Our target was a MarR family protein from Planctomycetota, possibly a single domain of it, and our binder was a nanobody.

Target sequence: MSTTNKQPQLIRAFLDSIVTTFQRMRNVGEQLHEDTGISPAMRLIMRVIHEMGPMTVPQIAREKPVSRQVIQKQVKSLIDKGYIEQKANPAHNTSQLLDLTDFGRSELSAMNKRESDIFENIDLVVTEEELMKTIEVIQKVEQHLGSRDWKEFVNQIGAANSQSQNT

Starting nanobody: EVQLVESGGGLVQAGGSLRLSCAASGFTLDGNIPTWYRQAPGKEREWVAAIISPTKLSYADSVKGRFTISRDNSKNTVYLQMNSLKPEDTAVYYCNVLKLGEGFSARMYWGQGTQVTVSS

Predicted complex (target, then binder):
């Protein structure tokens, strides 16, 4: 804390590196799938439905750390483009299940193939050991940021700032 | 619940051999990436060997030619055959599986570890 500890600067550099890497990969995906009109977020919805089967909007929202309103907008766009469709929900007569259309399945498969072709020919200039270590570190941080202890800590910081502003 | 249980550790003299096993439960090992790690006292955990794909095995330089990673999908078990053991191989050996296809992200699972001690 009052030491020569560089941990806050390292944490910030780590998070900035993650954001930049995500943005570059998103741009690759947009270029690679340009003709589909499908954003990375929309594609992720298609992947979730493909892997887990037909789902409602609330169920998709539980799988993604984004608002239900954002999910609804993305779903509407996917329906309008013919990639997903609404089906009757035998468990609830007022909620619709979302499922991939045959066109949606075909397009998702084509996108996955284009990405596989990239990854099979890519040289990331890192070793498999470095990739495995990086995945481990990222998952440790992700688990911590989703933990009850972290949420309580952030809440305490927020409460202290509100008290400071009111006094 | 996903569990990984290592076995086969013990005491062995230098030049000897040992076979470690890691039994997986709660998921099928096929289609995922098992890895062996080790940690000697006072040192950081070290990557040892992995089955990246059915046709790609990867090893740390320090164990190439001496260790062989393998799996038996019918027993849902991954193995580490360790030959020509050296005192420097003394460590707790950990089984790890990177479970692919977890919806939004892959997830790593760890065993509790098994002690390997190589006497000179």
């Amino acid at each position: 804390m009052s030491t020569t500890n560089k941990q806050p600067q390292l944490i910030r550099a780590f998070l900035d590196s993650i954001v930049t890497t995500f943005q570059r990969m998103r741009n690759v995906g947009e270029q690679l799938h340009e003709d589909t009109g499908i954003s990375p977020a929309m594609r992720l919805i298609m992947r979730v439905i493909h892997e887990m089967g037909p789902m409602t909007v609330p169920q998709i929202a539980r799988e993604k750390p984004v608002s239900r309103q954002v999910i609804q907008k993305q779903v509407k766009s996917l329906i309008d483009k013919g990639y997903i469709e609404q089906k009757a929900n035998p468990a609830h007569n007022t909620s619709q299940l979302l499922d991939l259309t045959d066109f949606g399945r075909s397009e998702l498969s084509a996108m996955n193939k284009r990405e596989s072709d990239i990854f099979e020919n890519i040289d990331l200039v890192v070793t498999e050991e470095e990739l495995m270590k990086t995945i481990e570190v990222i998952q440790k941080v992700e688990q911590h940021l989703g933990s009850r202890d972290w949420k309580e800590f952030v809440n305490q910081i927020g409460a202290a700032n509100s008290q400071s502003q009111n006094t | 619940e996903v569990q990984l249980v290592e076995s086969g550790g013990g005491l062995v003299q230098a030049g000897g051999s040992l076979r470690l096993s890691c039994a997986a439960s709660g998921f099928t090992l096929d289609g995922n990436i098992p890895t062996w790690y080790r940690q000697a006292p006072g040192k950081e955990r070290e990557w040892v060997a992995a089955i990246i794909s059915p046709t790609k095995l990867s090893y740390a330089d320090s164990v190439k030619g001496r260790f062989t990673i393998s799996r038996d999908n019918s027993k849902n078990t991954v193995y580490l055959q360790m030959n020509s053991l050296k005192p420097e191989d003394t460590a707790v050996y950990y089984c790890n599986v990177l479970k692919l296809g977890e919806g939004f992200s892959a997830r790593m699972y760890w065993g509790q570890g098994t002690q390997v001690t190589v006497s000179s």

The site lay on the target's helices, where hydrophobic residues such as V48, M132 and I135 sat among charged and polar ones such as R47, E51, E63, E128, E136 and Q139. Numbering runs sequentially along each chain, with no antibody scheme.

All structures and binding effects here were computed, and none was measured. Every substitution was in the nanobody, and each variant was compared with the parent sequence, meaning the best design up to that point.

## Variant 1

With S58K/L98Q/A106P, predicted binding was much weaker. In the parent, S58 in CDR2 hydrogen-bonded to the target's E128. In CDR3, L98 lay against the target's M132 and I135, and the backbone of A106 hydrogen-bonded to its Q139. The variant could not be placed reliably, so we could only infer causes: glutamine brings polarity to a hydrophobic patch, and proline lacks a backbone NH.

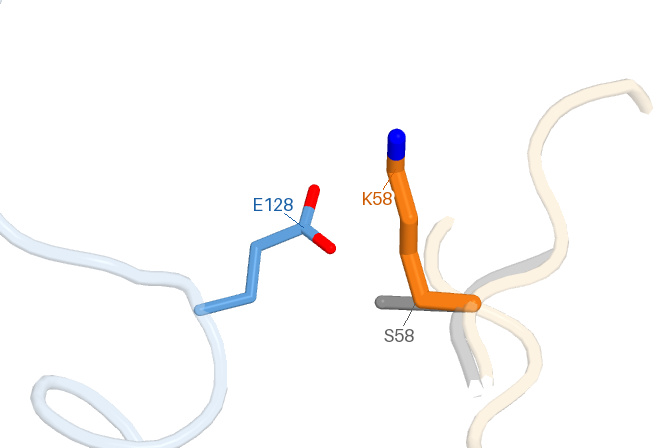
S58K near target E128, overlaid on the parent's pose, with the old side chain gray, the new one orange and target residues blue. The close-ups each come from a single predicted structure, whose polar contacts are dashed; the text goes by what most predictions agree on, which may be fewer bonds.

## Variant 2

I52M/S58T/F104I was predicted to be harmless, but no improvement, and the parent stayed. In CDR2, methionine kept I52's contact with the target's E128, while threonine gave up the hydrogen bond to it. In CDR3, F104 had rested on the target's L44, V48, E63 and K64, and isoleucine retained only V48. The hydrogen bond and the aromatic ring both seemed dispensable here.

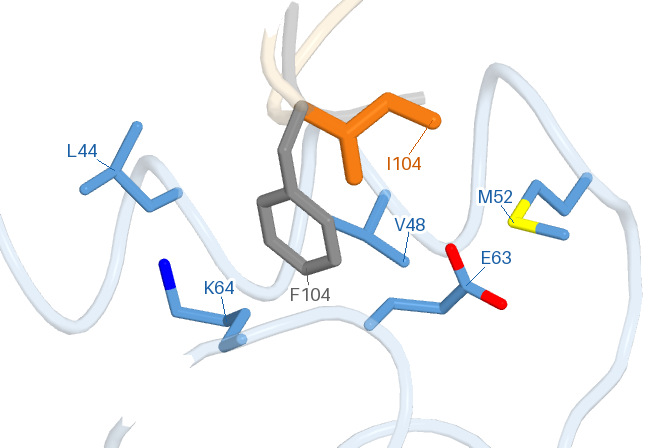
F104I with target L44, V48, M52, E63 and K64.

## Variant 3

I52F/S58R/G103P came out level with the parent in the prediction and was not kept. F52 reached the target's M132 as well as E128, and R58 replaced the hydrogen bond to E128 with a salt bridge. Position 103 in CDR3 only grazed the target before and after. The added contacts looked attractive, yet brought no net gain.

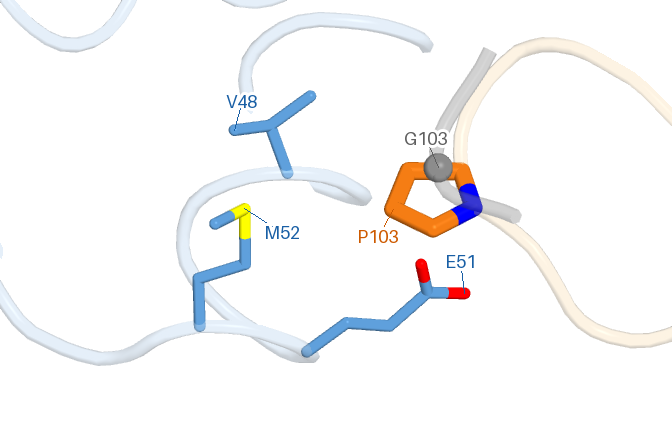
G103P with target V48, E51 and M52.

## Variant 4

The calculation strongly disfavored I52R/F104W/R107Y, and no dependable complex emerged. Arginine put a charge where I52 had leaned on the target's E128, and tryptophan may have been too bulky for the surface around its L44 and V48. R107 in CDR3 had only brushed the target's Q139. We could not separate the three effects.

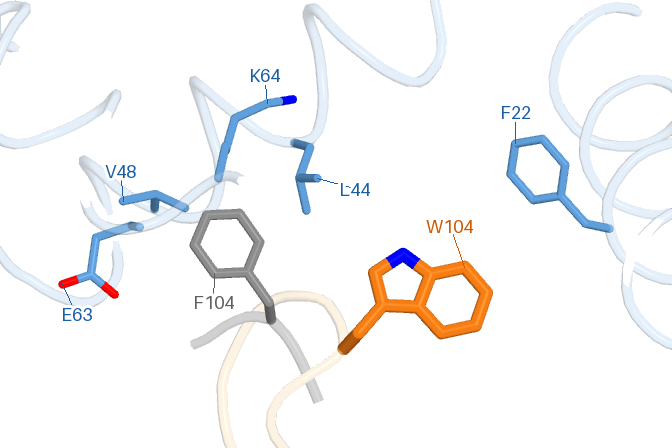
F104W, overlaid on the parent's pose, with target F22, L44, V48, E63 and K64.

## Variant 5

I52H/F104E also scored far below the parent in the prediction, with its placement unresolved. Histidine made the contact with the target's E128 more polar. Glutamate at 104 would have put a negative charge against the target's hydrophobic L44 and V48 and beside its acidic E63, a plausible source of the loss.

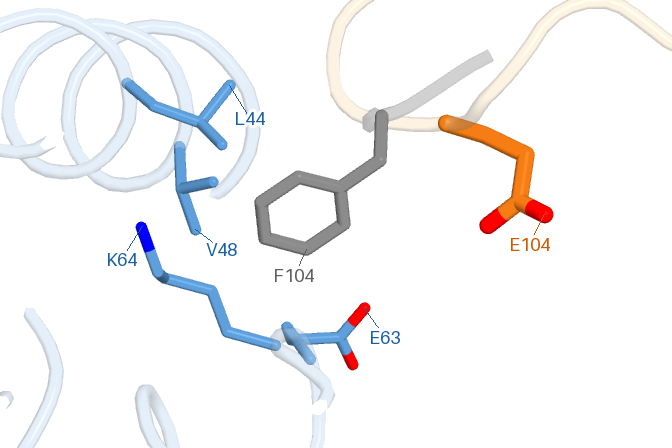
F104E, overlaid on the parent's pose, with target L44, V48, E63 and K64.

## Variant 6

F104L/A106G/R107Y was predicted to be harmful, though less severely, and its binding geometry was uncertain. Leucine preserved the hydrophobic character of F104. Glycine could still make A106's backbone hydrogen bond to the target's Q139, but might have loosened the loop, and tyrosine removed a neighboring charge. No single culprit could be identified.

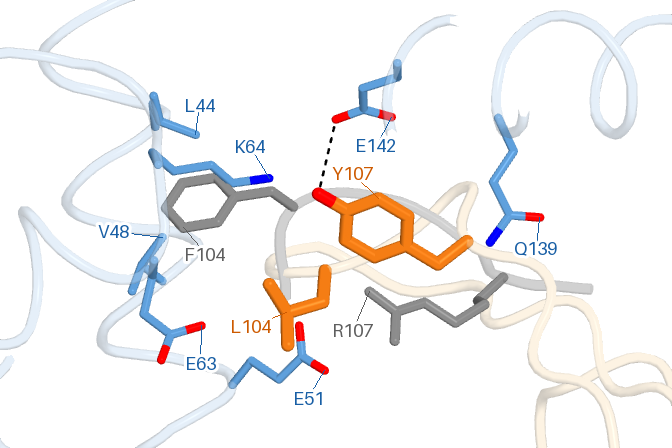
F104L/R107Y with target L44, V48, E51, E63, K64, Q139 and E142.

## Variant 7

Predicted binding was far weaker for I52N/A106H/M108Y, which found no convincing fit. M108 in CDR3 had nestled against the target's M132, I135 and E136 and, like A106, hydrogen-bonded through its backbone to Q139. Rings at both positions may have crowded that helix, while asparagine took away I52's hydrophobic surface beside the target's E128.

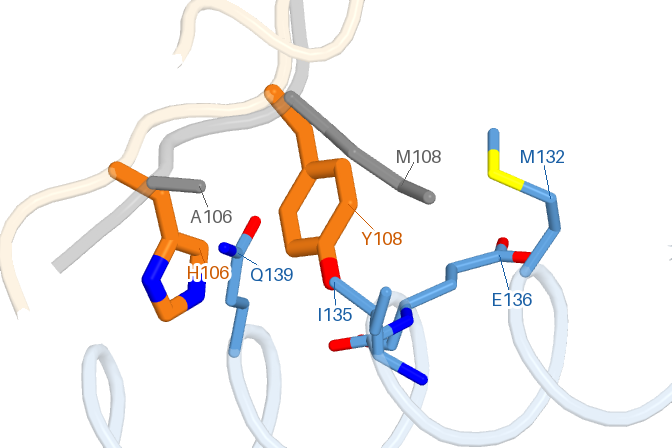
M108Y/A106H, overlaid on the parent's pose, with target M132, I135, E136 and Q139.

## Variant 8

T35V/G101R/E102D came out ahead in the prediction and became the parent sequence. G101 in CDR3 had hardly reached the target's E51, whereas arginine lay along it and formed a salt bridge, despite the target's like-charged R47 nearby. V35 in CDR1 skimmed the target's M132, as threonine had, and position 102 still made no lasting contact. Framework W47 also gained contact with the target's E128 and M132. The salt bridge was a likely contributor, though it was not tested alone.

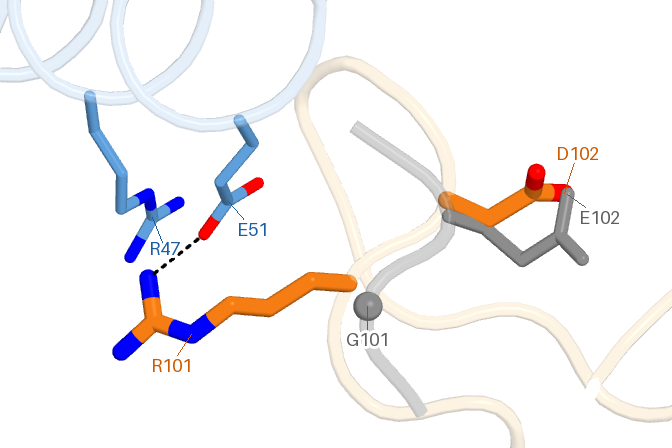
G101R/E102D with target R47 and E51.

## Variant 9

The calculation was indifferent to S58D/F104L, so the parent stayed. L104 kept phenylalanine's contacts with the target's L44, V48, E63 and K64. S58 had by now been only marginally touching the target's E128; aspartate placed a like charge near that residue, and the nanobody's W47 lost contact with it. Position 58 appeared forgiving, and leucine's good showing shifted suspicion in variant 6 toward A106G and R107Y.

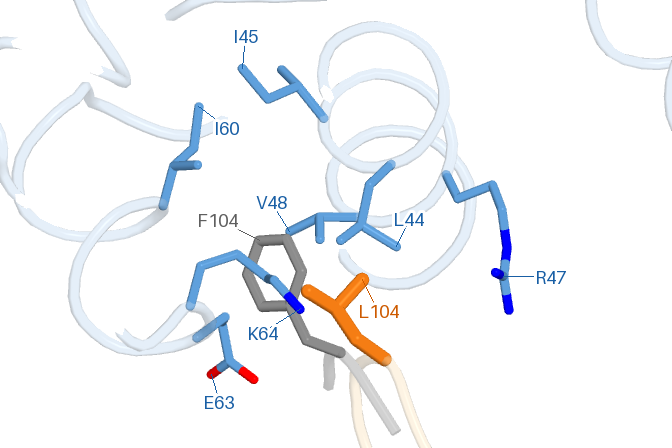
F104L with target L44, I45, R47, V48, I60, E63 and K64.

## Variant 10

A106S/M108K fell far behind in the prediction, leaving no trustworthy model of the complex. Both original residues had made backbone hydrogen bonds to the target's Q139. Lysine might have paired with the target's E136, but it also brought charge to the hydrophobic M132 and I135, which may have cost more. Serine's share remained unknown.

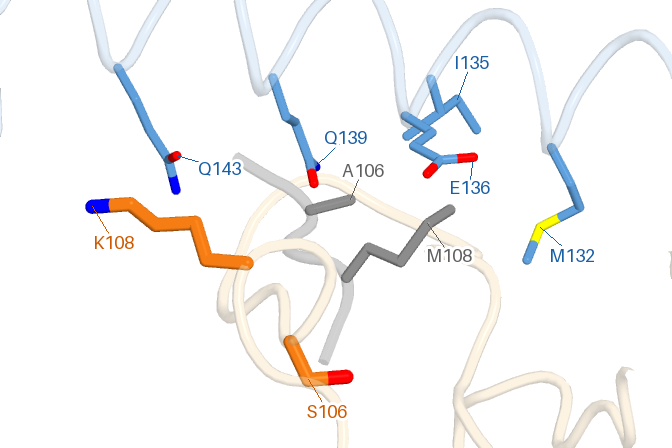
M108K/A106S, overlaid on the parent's pose, with target M132, I135, E136, Q139 and Q143.

## Variant 11

S58T/N96H was predicted to be very harmful, and its position on the target was uncertain. S58 had only glanced off the target's E128, and N96 in CDR3 off its M132. Because S58T had been tolerated in variant 2, histidine was the likelier cause, although such light contacts did not explain the size of the loss.

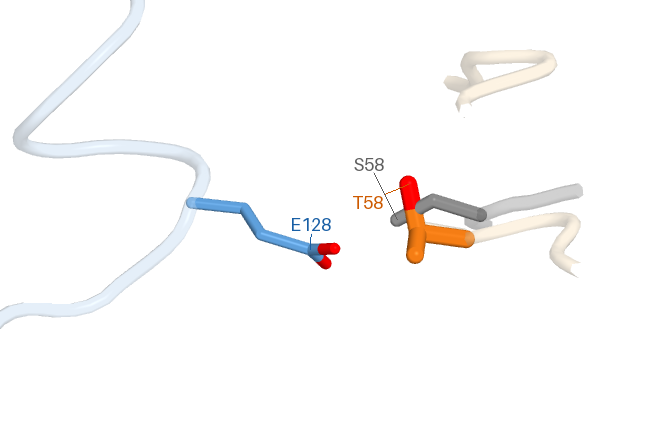
S58T with target E128.

## Variant 12

For D30G/P34S/R101G, predicted binding dropped sharply and no reliable arrangement was found. Neither D30 nor P34, both in CDR1, had held a steady contact. Glycine at 101 removed the salt bridge to the target's E51, the most obvious loss. But the starting design had managed with glycine there, so the accompanying changes may also have mattered.

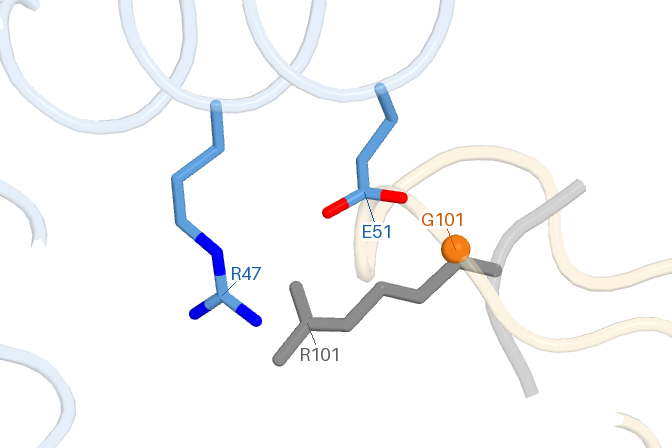
R101G with target R47 and E51.

## Variant 13

P34S/S105T was favored by the calculation and carried forward as the parent. Neither position, in CDR1 and CDR3 respectively, touched the target consistently before or after. Their neighbors gained instead: I33 met the target's M132, and F104 reached its I45. We inferred a subtle reshaping of the loops, without knowing which substitution drove it. P34S was evidently not damaging in every setting.

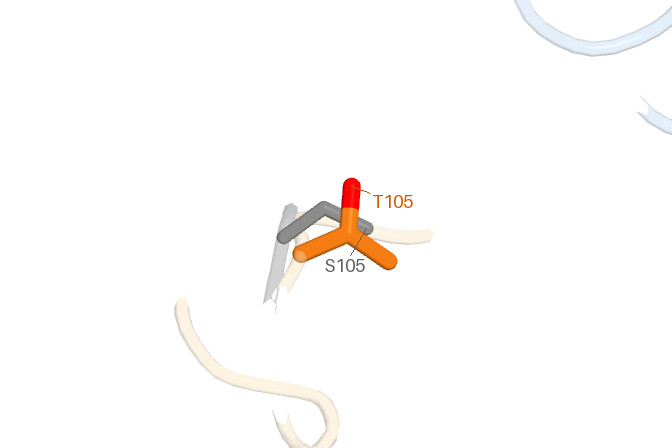
S105T, with no target residue close enough to be drawn.

## Variant 14

I33V/R107S scored far below the parent in the prediction and could not be positioned with confidence. Valine shortened the side chain that had just reached the target's M132. R107 had only skirted the target's Q139 and Q143, yet every variant replacing it had lost ground. It may have supported the loop or complemented this acidic surface.

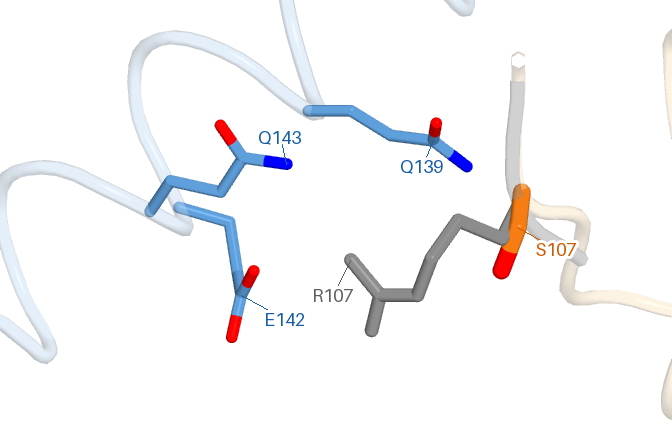
R107S, overlaid on the parent's pose, with target Q139, E142 and Q143.

## Variant 15

With N32G/L100I/F104L, predicted binding was stronger, and all three substitutions were kept. Position 32 in CDR1 stayed clear of the target, while I100 in CDR3 began to brush its E51. F104 had covered the target's L44, I45, V48, I60, E63 and K64; leucine settled on V48, M52 and E63.

Nearby, R101 moved its salt bridge from the target's E51 to E63 and left the vicinity of R47, which now paired with the nanobody's D102. M108 lost contact with the target's M132. Better charge pairing plausibly explained the gain, but F104L had brought no net gain in variant 9 and could not be credited alone.

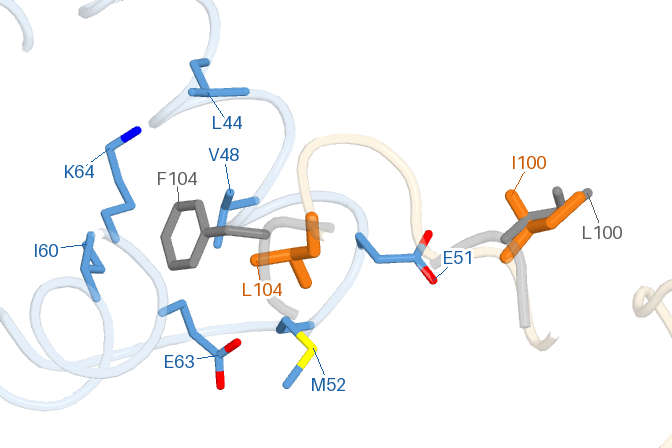
F104L/L100I with target L44, V48, E51, M52, I60, E63 and K64.

## What the target wanted

This last variant was the best overall. It came out far ahead of the start in the prediction, with a confidently modelled interface, and carried N32G/P34S/T35V/L100I/G101R/E102D/F104L/S105T.

Final nanobody: EVQLVESGGGLVQAGGSLRLSCAASGFTLDGGISVWYRQAPGKEREWVAAIISPTKLSYADSVKGRFTISRDNSKNTVYLQMNSLKPEDTAVYYCNVLKIRDGLTARMYWGQGTQVTVSS

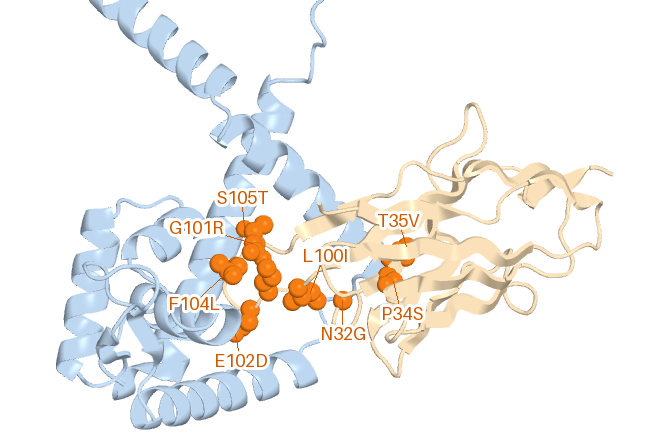
The final complex, with the target pale blue, the nanobody pale orange and side chains that differ from the start as orange spheres.

The predictions favored hydrophobic cover for the target's M132 and I135, supplied by the nanobody's I33, W47 and L98. They also favored a moderately sized hydrophobic residue at nanobody position 104, against the target's V48. Around these sat complementary charges: the nanobody's R45, K56, R101 and D102 paired with the target's E136, E128, E63 and R47, respectively. The nanobody's T105 and the backbone of A106 engaged the target's Q139, while M108 rested on its E136.

On the nanobody, position 52 tolerated hydrophobic replacements, and position 58 accepted varied chemistry. The calculations disfavored variants with polar or charged residues at 52 or 98, tryptophan or glutamate at 104, histidine at 96, valine at 33, or any tested replacement of A106, R107 or M108. Since substitutions always came in groups, these were tendencies, and on balance the predictions favored preserving that hydrophobic center and the end of CDR3 while matching charges around them.